The target was thioredoxin from Bacteroidales.

Target sequence: MKLLKPIISLLFILLTSSMSAQLKINKQDFLKKVWNFETHKNELVLNSDLPVILDFYADWCGPCRMLAPELEALQREYNGRILIYKVNVDEERELAAIFNARSLPTIFFLPTEGSPTYMMGYRTRAELKQIVDNVLLSKPRIQQ

Starting minibinder sequence: QIDELYKLDFNKFQRSDEEVRAFYAGERILSAMEENPDDLEFLEEQLKEFKKVTKDYADDPEFKEKLEELKEVIKKAKERQ

In silico complex, binder last:
């Protein structure tokens, strides 16, 4: 049997497993992976070892559809350094209520250190990269 | 340039699920009106629907502001006729 078959199969598995699409998240997974707001009601306590971006969107939102490929490109650039989750406000009304995402899209930035922030409306990958570099990945030296 | 980055304050986010649902219905209505900006019959029907789905929040400043935004869409469409 030629060795080429195992190599092609391994490449296919690696390509499918390295896909950097944003993950749609529901309440149950949000509690486990991002913030258990049932146990920490007045303070965002991040359950992730990586900074998190939340994209609050709806299927009927034109600017949200424009933002999606920018976030996909951002995720590919920062793979393994940040996590990007999508929250559909029509499906996840409790998450939308807690975050009070009044305009769409609303993008939340949850650092592992420091205060969470957010912005509203479409942004390019270049604009998002500045926030990621300066707000999410900026490491204070005193936290060794 | 990132002057639109806001700090998250959970003390300001204690709104009911019903209020949030009404708000997103308003955003969906505005989106539909912007995709059909010259169909006056459709625009007037969307304004009626907004008032119906948001009637319990008619005195809320955010919903009042949204209502005026929808009226402005219709006003501009009438000016283009």

All structures and binding outcomes described here were computed, and none was checked by experiment.

## Variant 1

F13N/D17E was predicted to bind better than the starting design and became the parent sequence. In the binder's N-terminal loop, F13 had rested against target N100 and Y118, whereas N13 hydrogen-bonded to N100 through its backbone. In helix 1, the longer E17 reached target R93 and E94, which D17 had only grazed, although this brought like charges together at E94. Either mutation could have supplied the gain.

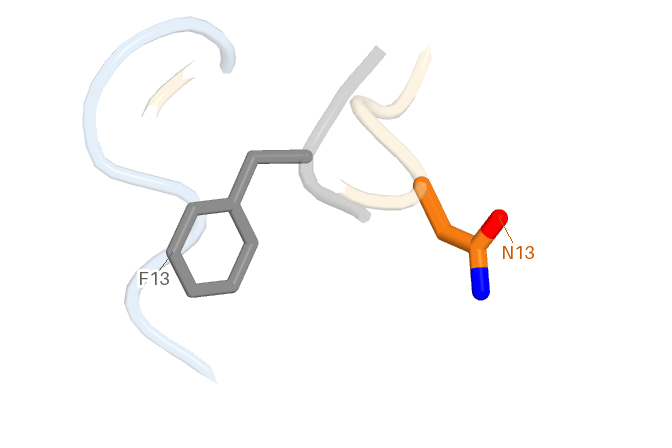
F13N, with the old binder laid onto the new pose and no target residue near enough to draw; close-ups show old side chains in gray, new ones in orange and target residues in blue. The close-ups each come from a single predicted structure, whose polar contacts are dashed; the text follows the consensus of the predictions, so the two can differ.

## Variant 2

E17W/F23A was computed to be unfavorable, and the parent sequence was kept. In helix 1, W17 still touched target R93 but not E94, and A23 stayed against target R102. Binder E19 gained a salt bridge to R102, while binder V20 lost contact with target A97 and binder Q1 lost its hydrogen bond to target Q130. Alanine may have covered R102 too sparsely.

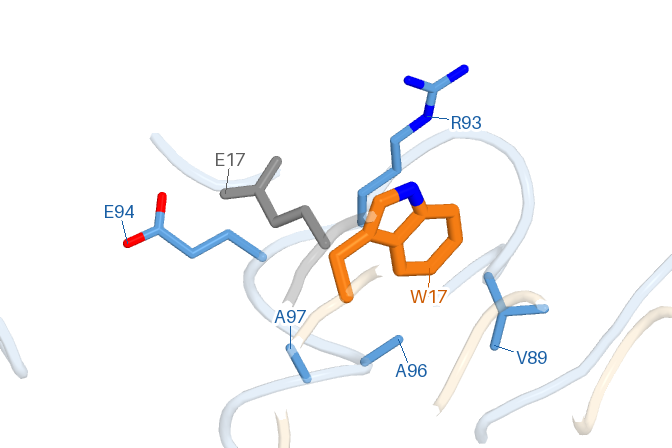
E17W beside target V89, R93, E94, A96 and A97.

## Variant 3

K7R/F10Y/F23R/E35Q was predicted to bind far worse and was discarded. The binder could not be placed reliably, leaving only the old contacts as clues. F10Y added a hydroxyl to a ring that had sat among the target's hydrophobic W35, L44, I98 and F99. F23R put a positive charge where the binder had met target R102, and E35Q removed the charge paired with target R65.

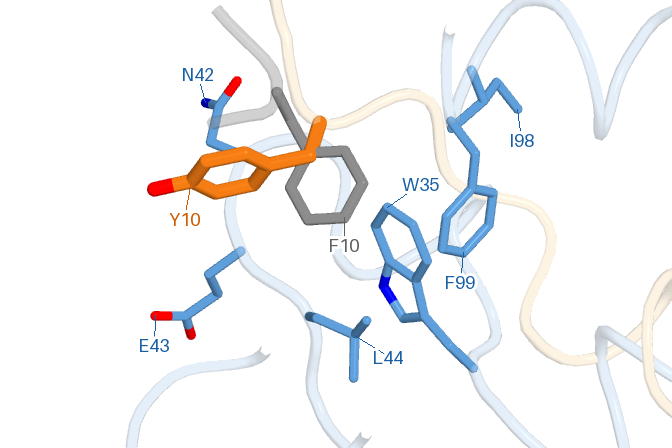
F10Y laid onto the parent pose, near target W35, L44, I98 and F99.

## Variant 4

I2D/R28Y was predicted to destabilize the complex greatly and was dropped. Binder I2 had made a nonpolar contact with target I131, a role that suits aspartate poorly, and R28 in helix 1 had lain against target W60. No dependable binding geometry emerged, so the damage could have come from either site.

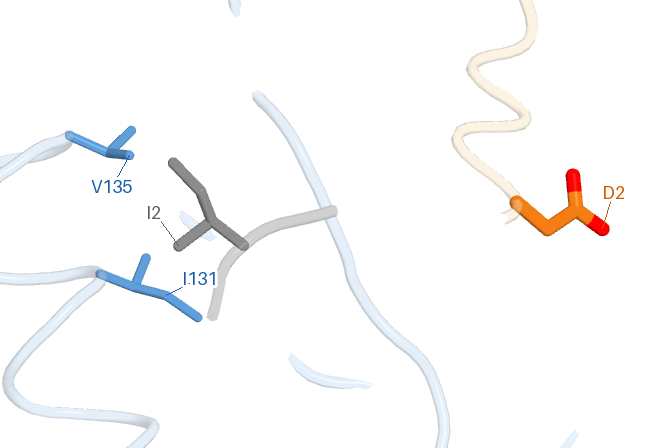
I2D overlaid on the parent pose, with target I131 and V135.

## Variant 5

With E4I/E17M/F23Y/E62M, the design was expected to be a much weaker binder, so the parent sequence stood. The variant's placement was uncertain. It lacked the acids that had formed salt bridges from loop residue E4 to target R123 and from E62 in helix 3 to target R102. That was a plausible cost, though the helix 1 mutations beside target R93 and R102 may also have mattered.

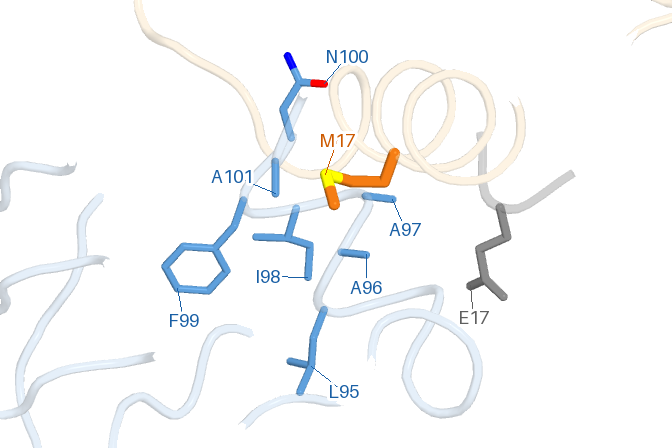
E17M laid onto the parent pose, with target residues L95 through A101.

## Variant 6

I2Y/R21D/F23Q/R28I was computed to be highly unfavorable and was set aside. In principle, R21D could have relieved the repulsion between binder R21 and target R93. However, the other mutations altered side chains that had met target I131, R102 and W60, and there was no trustworthy model of the complex to separate these effects.

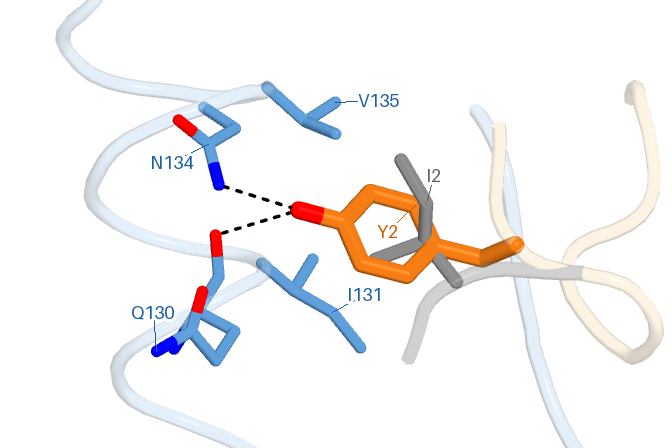
I2Y near target Q130, I131, N134 and V135.

## Variant 7

L8E/E35L was predicted to weaken binding sharply and was not kept. Loop residue L8 had nestled among target F99, F108, P116 and Y118, where burying a carboxylate would probably be costly. E35L made the opposite exchange in helix 1, replacing the salt-bridge partner of target R65 with a hydrocarbon. The new contacts could not be established.

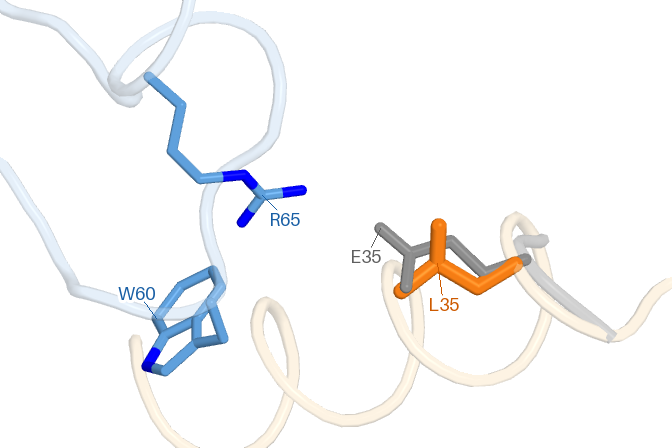
E35L superimposed on the parent pose, beside target W60 and R65.

## Variant 8

F10G/N13H was predicted to bind worse, leaving the parent sequence unchanged. Without its ring, binder position 10 gave up the hydrophobic patch around target W35 and formed a backbone hydrogen bond with target K41. Binder H13 lost the bond to target N100 and only brushed A97. The binder also shifted, losing its salt bridge to target R123, which suggested that the original residues had helped to seat the whole loop.

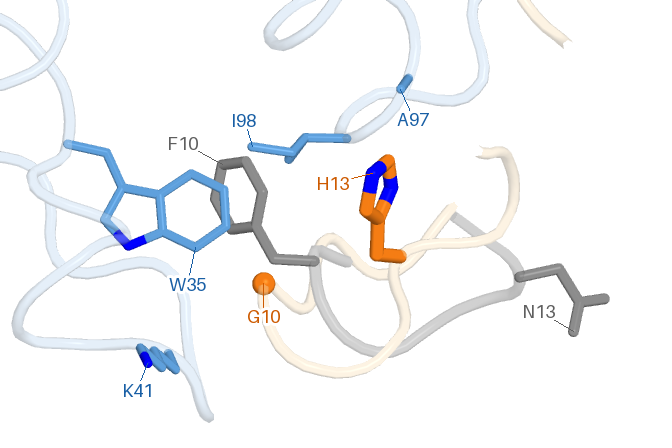
F10G/N13H with the old binder laid onto the new pose, near target W35, K41, A97 and I98.

## Variant 9

Y6F/R28I was predicted to destabilize the complex severely and was rejected. No reliable arrangement was found. Binder Y6 had touched target Y118 and M120, and its hydrogen bond to Y118 used the backbone, so phenylalanine could in principle have preserved these contacts. Suspicion therefore fell more on replacing binder R28, whose long, cationic side chain suited the ring of target W60.

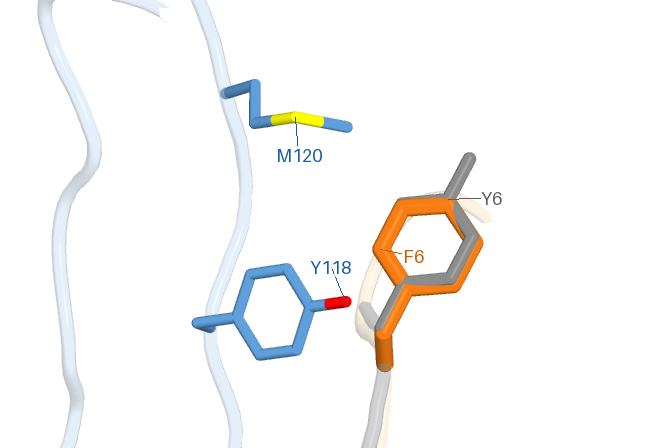
Y6F next to target Y118 and M120.

## Variant 10

L5Y/E17Q was computed to be unfavorable and was not carried forward. Loop residue L5 had fitted against target F109, T117, Y118 and I131, but Y5 retained only T117. Binder Q17 kept the contacts with target R93 and E94 without the like-charge pairing. A poor fit of the bulkier tyrosine seemed the likelier cause.

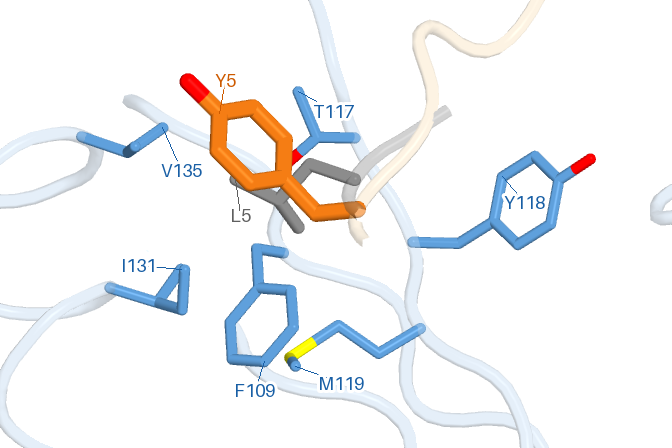
L5Y among target F109, T117, Y118, M119, I131 and V135.

## Variant 11

Q1D/F10H was predicted to weaken binding, and the parent sequence was retained. Binder Q1 had hydrogen-bonded through its backbone to target Q130, whereas D1 made no lasting contact. Binder H10 left the hydrophobic patch occupied by F10 and bonded to the backbone of target N42 and E43. These polar contacts apparently did not repay what was lost.

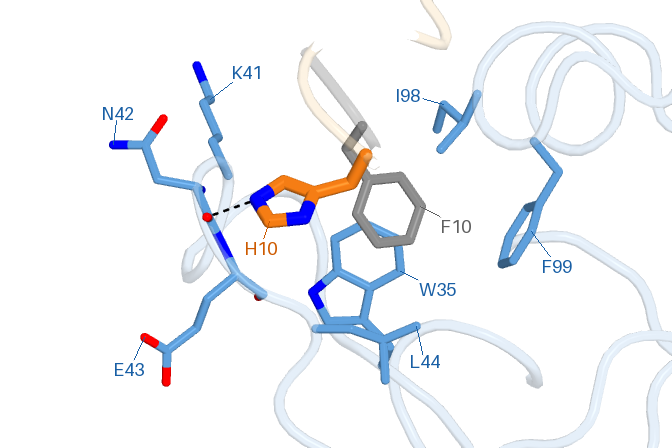
F10H with target W35, N42, E43, L44, I98 and F99.

## Variant 12

The K7I/S31K variant was expected to be a far weaker binder and was discarded. Loop residue K7 had only skimmed target S115, P116 and Y118, while S31 in helix 1 had touched target W60 and hydrogen-bonded to its backbone. A long, positive lysine may have been unsuitable there, although the complex was too uncertain to show this.

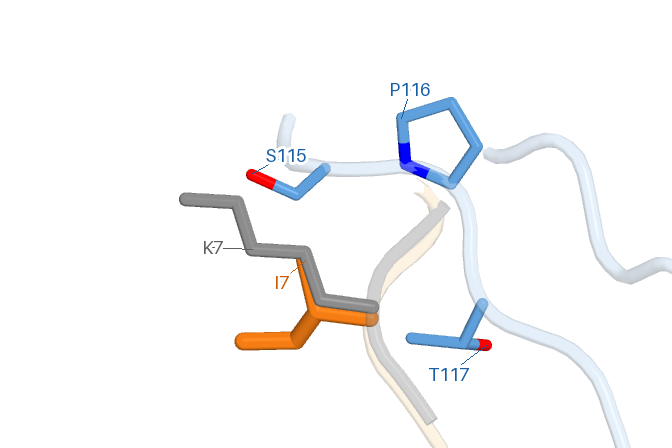
K7I alongside target S115, P116 and T117.

## Variant 13

Y6F/L8F/R21K/R28V was predicted to bind much worse and was dropped. Its position on the target was unresolved. Y6F and R21K were chemically mild, but L8F put a rigid ring where leucine had fitted among target F99, F108, P116 and Y118. R28V shortened and neutralized a partner of target W60. Either could have disrupted the interface.

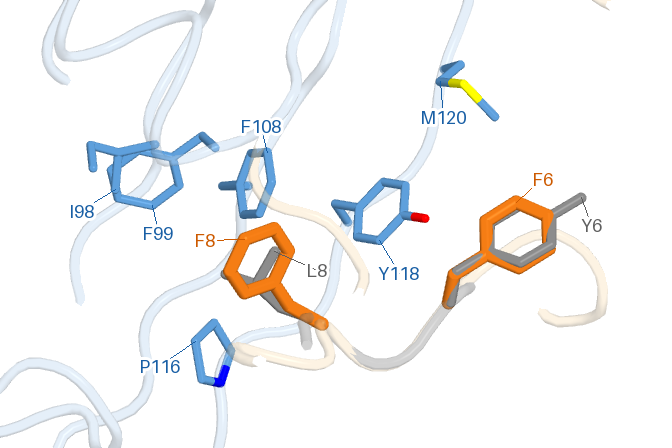
L8F and Y6F near target I98, F99, F108, P116, Y118 and M120.

## Variant 14

F10W/E27S/R28K/S31P was computed to be strongly unfavorable, so the parent sequence remained. No credible docking was obtained. Binder E27, R28 and S31 had all contacted target W60, and proline could also have distorted helix 1. In the loop, tryptophan may have been too large for the site that held F10.

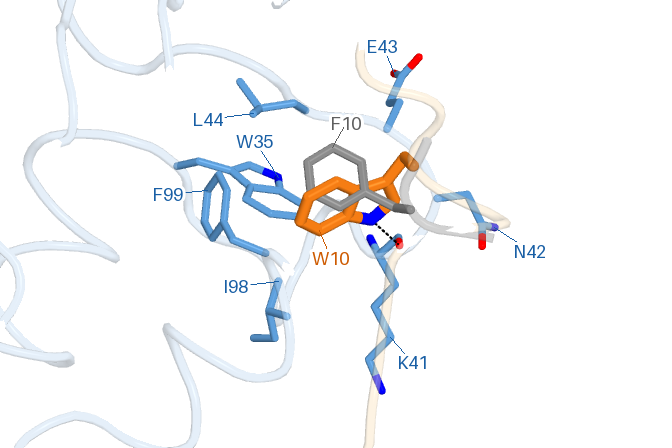
F10W beside target W35, L44, I98 and F99.

## Variant 15

E17D/R21K was predicted to destabilize the complex and was not adopted. Restoring the shorter aspartate in helix 1 left only glancing contact with target R93 and E94, while binder K21 still lay against R93. The binder's N-terminus also lost its contacts with target Q130 and I131. The result was consistent with glutamate's reach being useful, but R21K could have contributed.

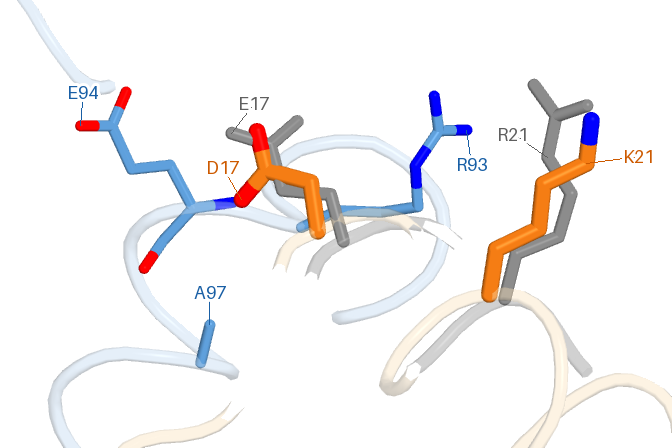
E17D and R21K facing target R93, E94 and A97.

## Variant 16

Q1V/E4L/F10W/E17D was predicted to weaken binding greatly and was set aside. The binder could not be positioned with confidence. E4L removed the charge that had paired with target R123, F10W enlarged the ring at the hydrophobic patch, and E17D shortened the side chain facing target R93. Several losses may have added up.

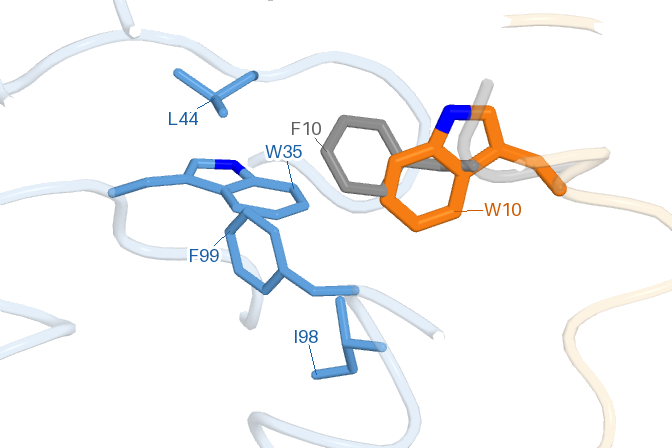
F10W laid onto the parent pose, among target W35, L44, I98 and F99.

## Variant 17

V20L/E27Q/K66H/L70A was predicted to strengthen binding and became the new parent sequence. In helix 1, V20 had touched target A97, and the larger L20 also reached A96 and R102. Binder Q27 kept the contact with target W60, added one with L104 and hydrogen-bonded to the L104 backbone. Unlike a carboxylate, its amide can donate hydrogen bonds.

These gains may have outweighed lost contacts with target Q130 and M120. Positions 66 and 70 in helix 3 had no persistent target contact before or after, so the contacts could not explain any part they played.

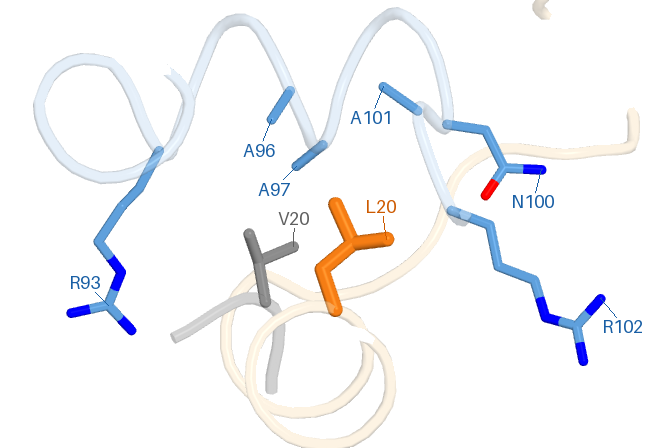
V20L with target R93, A96, A97, N100, A101 and R102.

## Variant 18

F23L/S31D was predicted to bind far better than the new parent sequence, and both mutations were kept. In helix 1, L23 rested against target R102, as F23 had. Binder S31 by now only grazed target W60 and G62, and D31 extended this light contact to C61 and P63.

In the binder's loop, the backbones of N13 and R15 gained hydrogen bonds to target R102 and N100, respectively. Binder Q14 moved from target I98 to N100, while binder F10 lost touch with target F99. The loop may have settled more favorably, but the contacts at the mutated sites did not explain so large a gain.

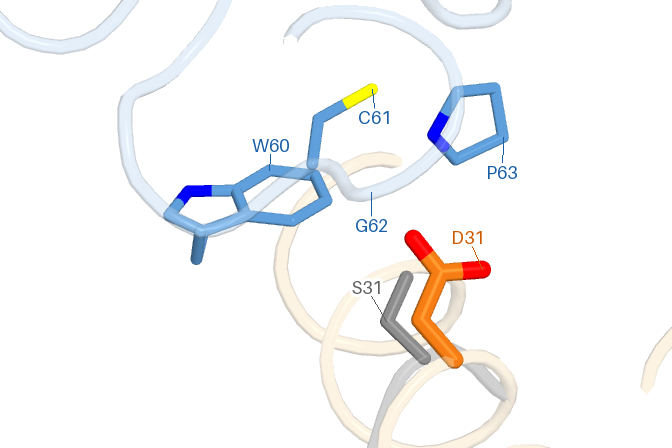
S31D next to target W60, C61, G62 and P63.

## The resulting design

Variant 18 was the best overall, carrying F13N/D17E/V20L/F23L/E27Q/S31D/K66H/L70A. It was expected to be a far stronger binder than the starting design, and its interface was modelled with confidence.

Final sequence: QIDELYKLDFNKNQRSEEELRALYAGQRILDAMEENPDDLEFLEEQLKEFKKVTKDYADDPEFKEHLEEAKEVIKKAKERQ

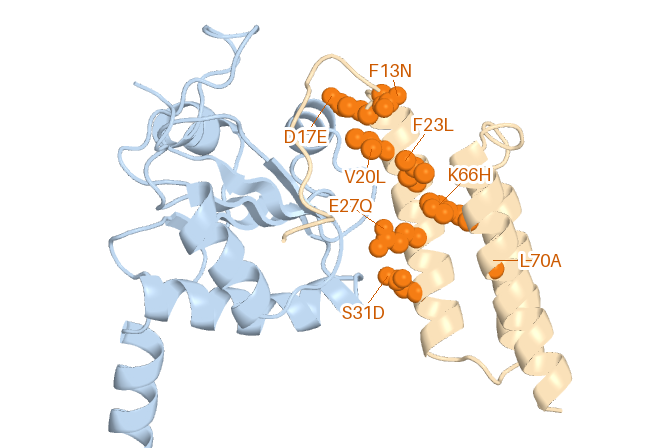
The final complex, with the target in pale blue, the binder in pale orange and side chains that differ from the start as orange spheres.

## What the predictions favored

The predictions favored a binder loop with hydrophobic side chains of the original sizes: I2 against target I131, L5 against target F109 and Y118, L8 against target F99 and F108, and F10 against target W35, L44 and I98. Backbone hydrogen bonds tied binder Y6 and L8 to target Y118 and P116, and binder N13 and R15 to the target loop around N100.

Along helix 1, the preferred combination had glutamate at 17 reaching target R93, leucines at 20 and 23 covering target A96, A97 and R102, glutamine at 27 bonding to target L104, and aspartate at 31. Binder R28 and the never-mutated Y24 lay against target W60. Acidic binder residues E4, E35 and E62 paired with target R123, R65 and R102, respectively.

The predictions argued against replacing binder F10 or R28, putting aromatic rings at 5 or 8, charging positions 2 or 8, placing lysine or proline at 31, and removing the salt-bridging glutamates. Because every variant combined mutations, each preference for a single position remained an inference.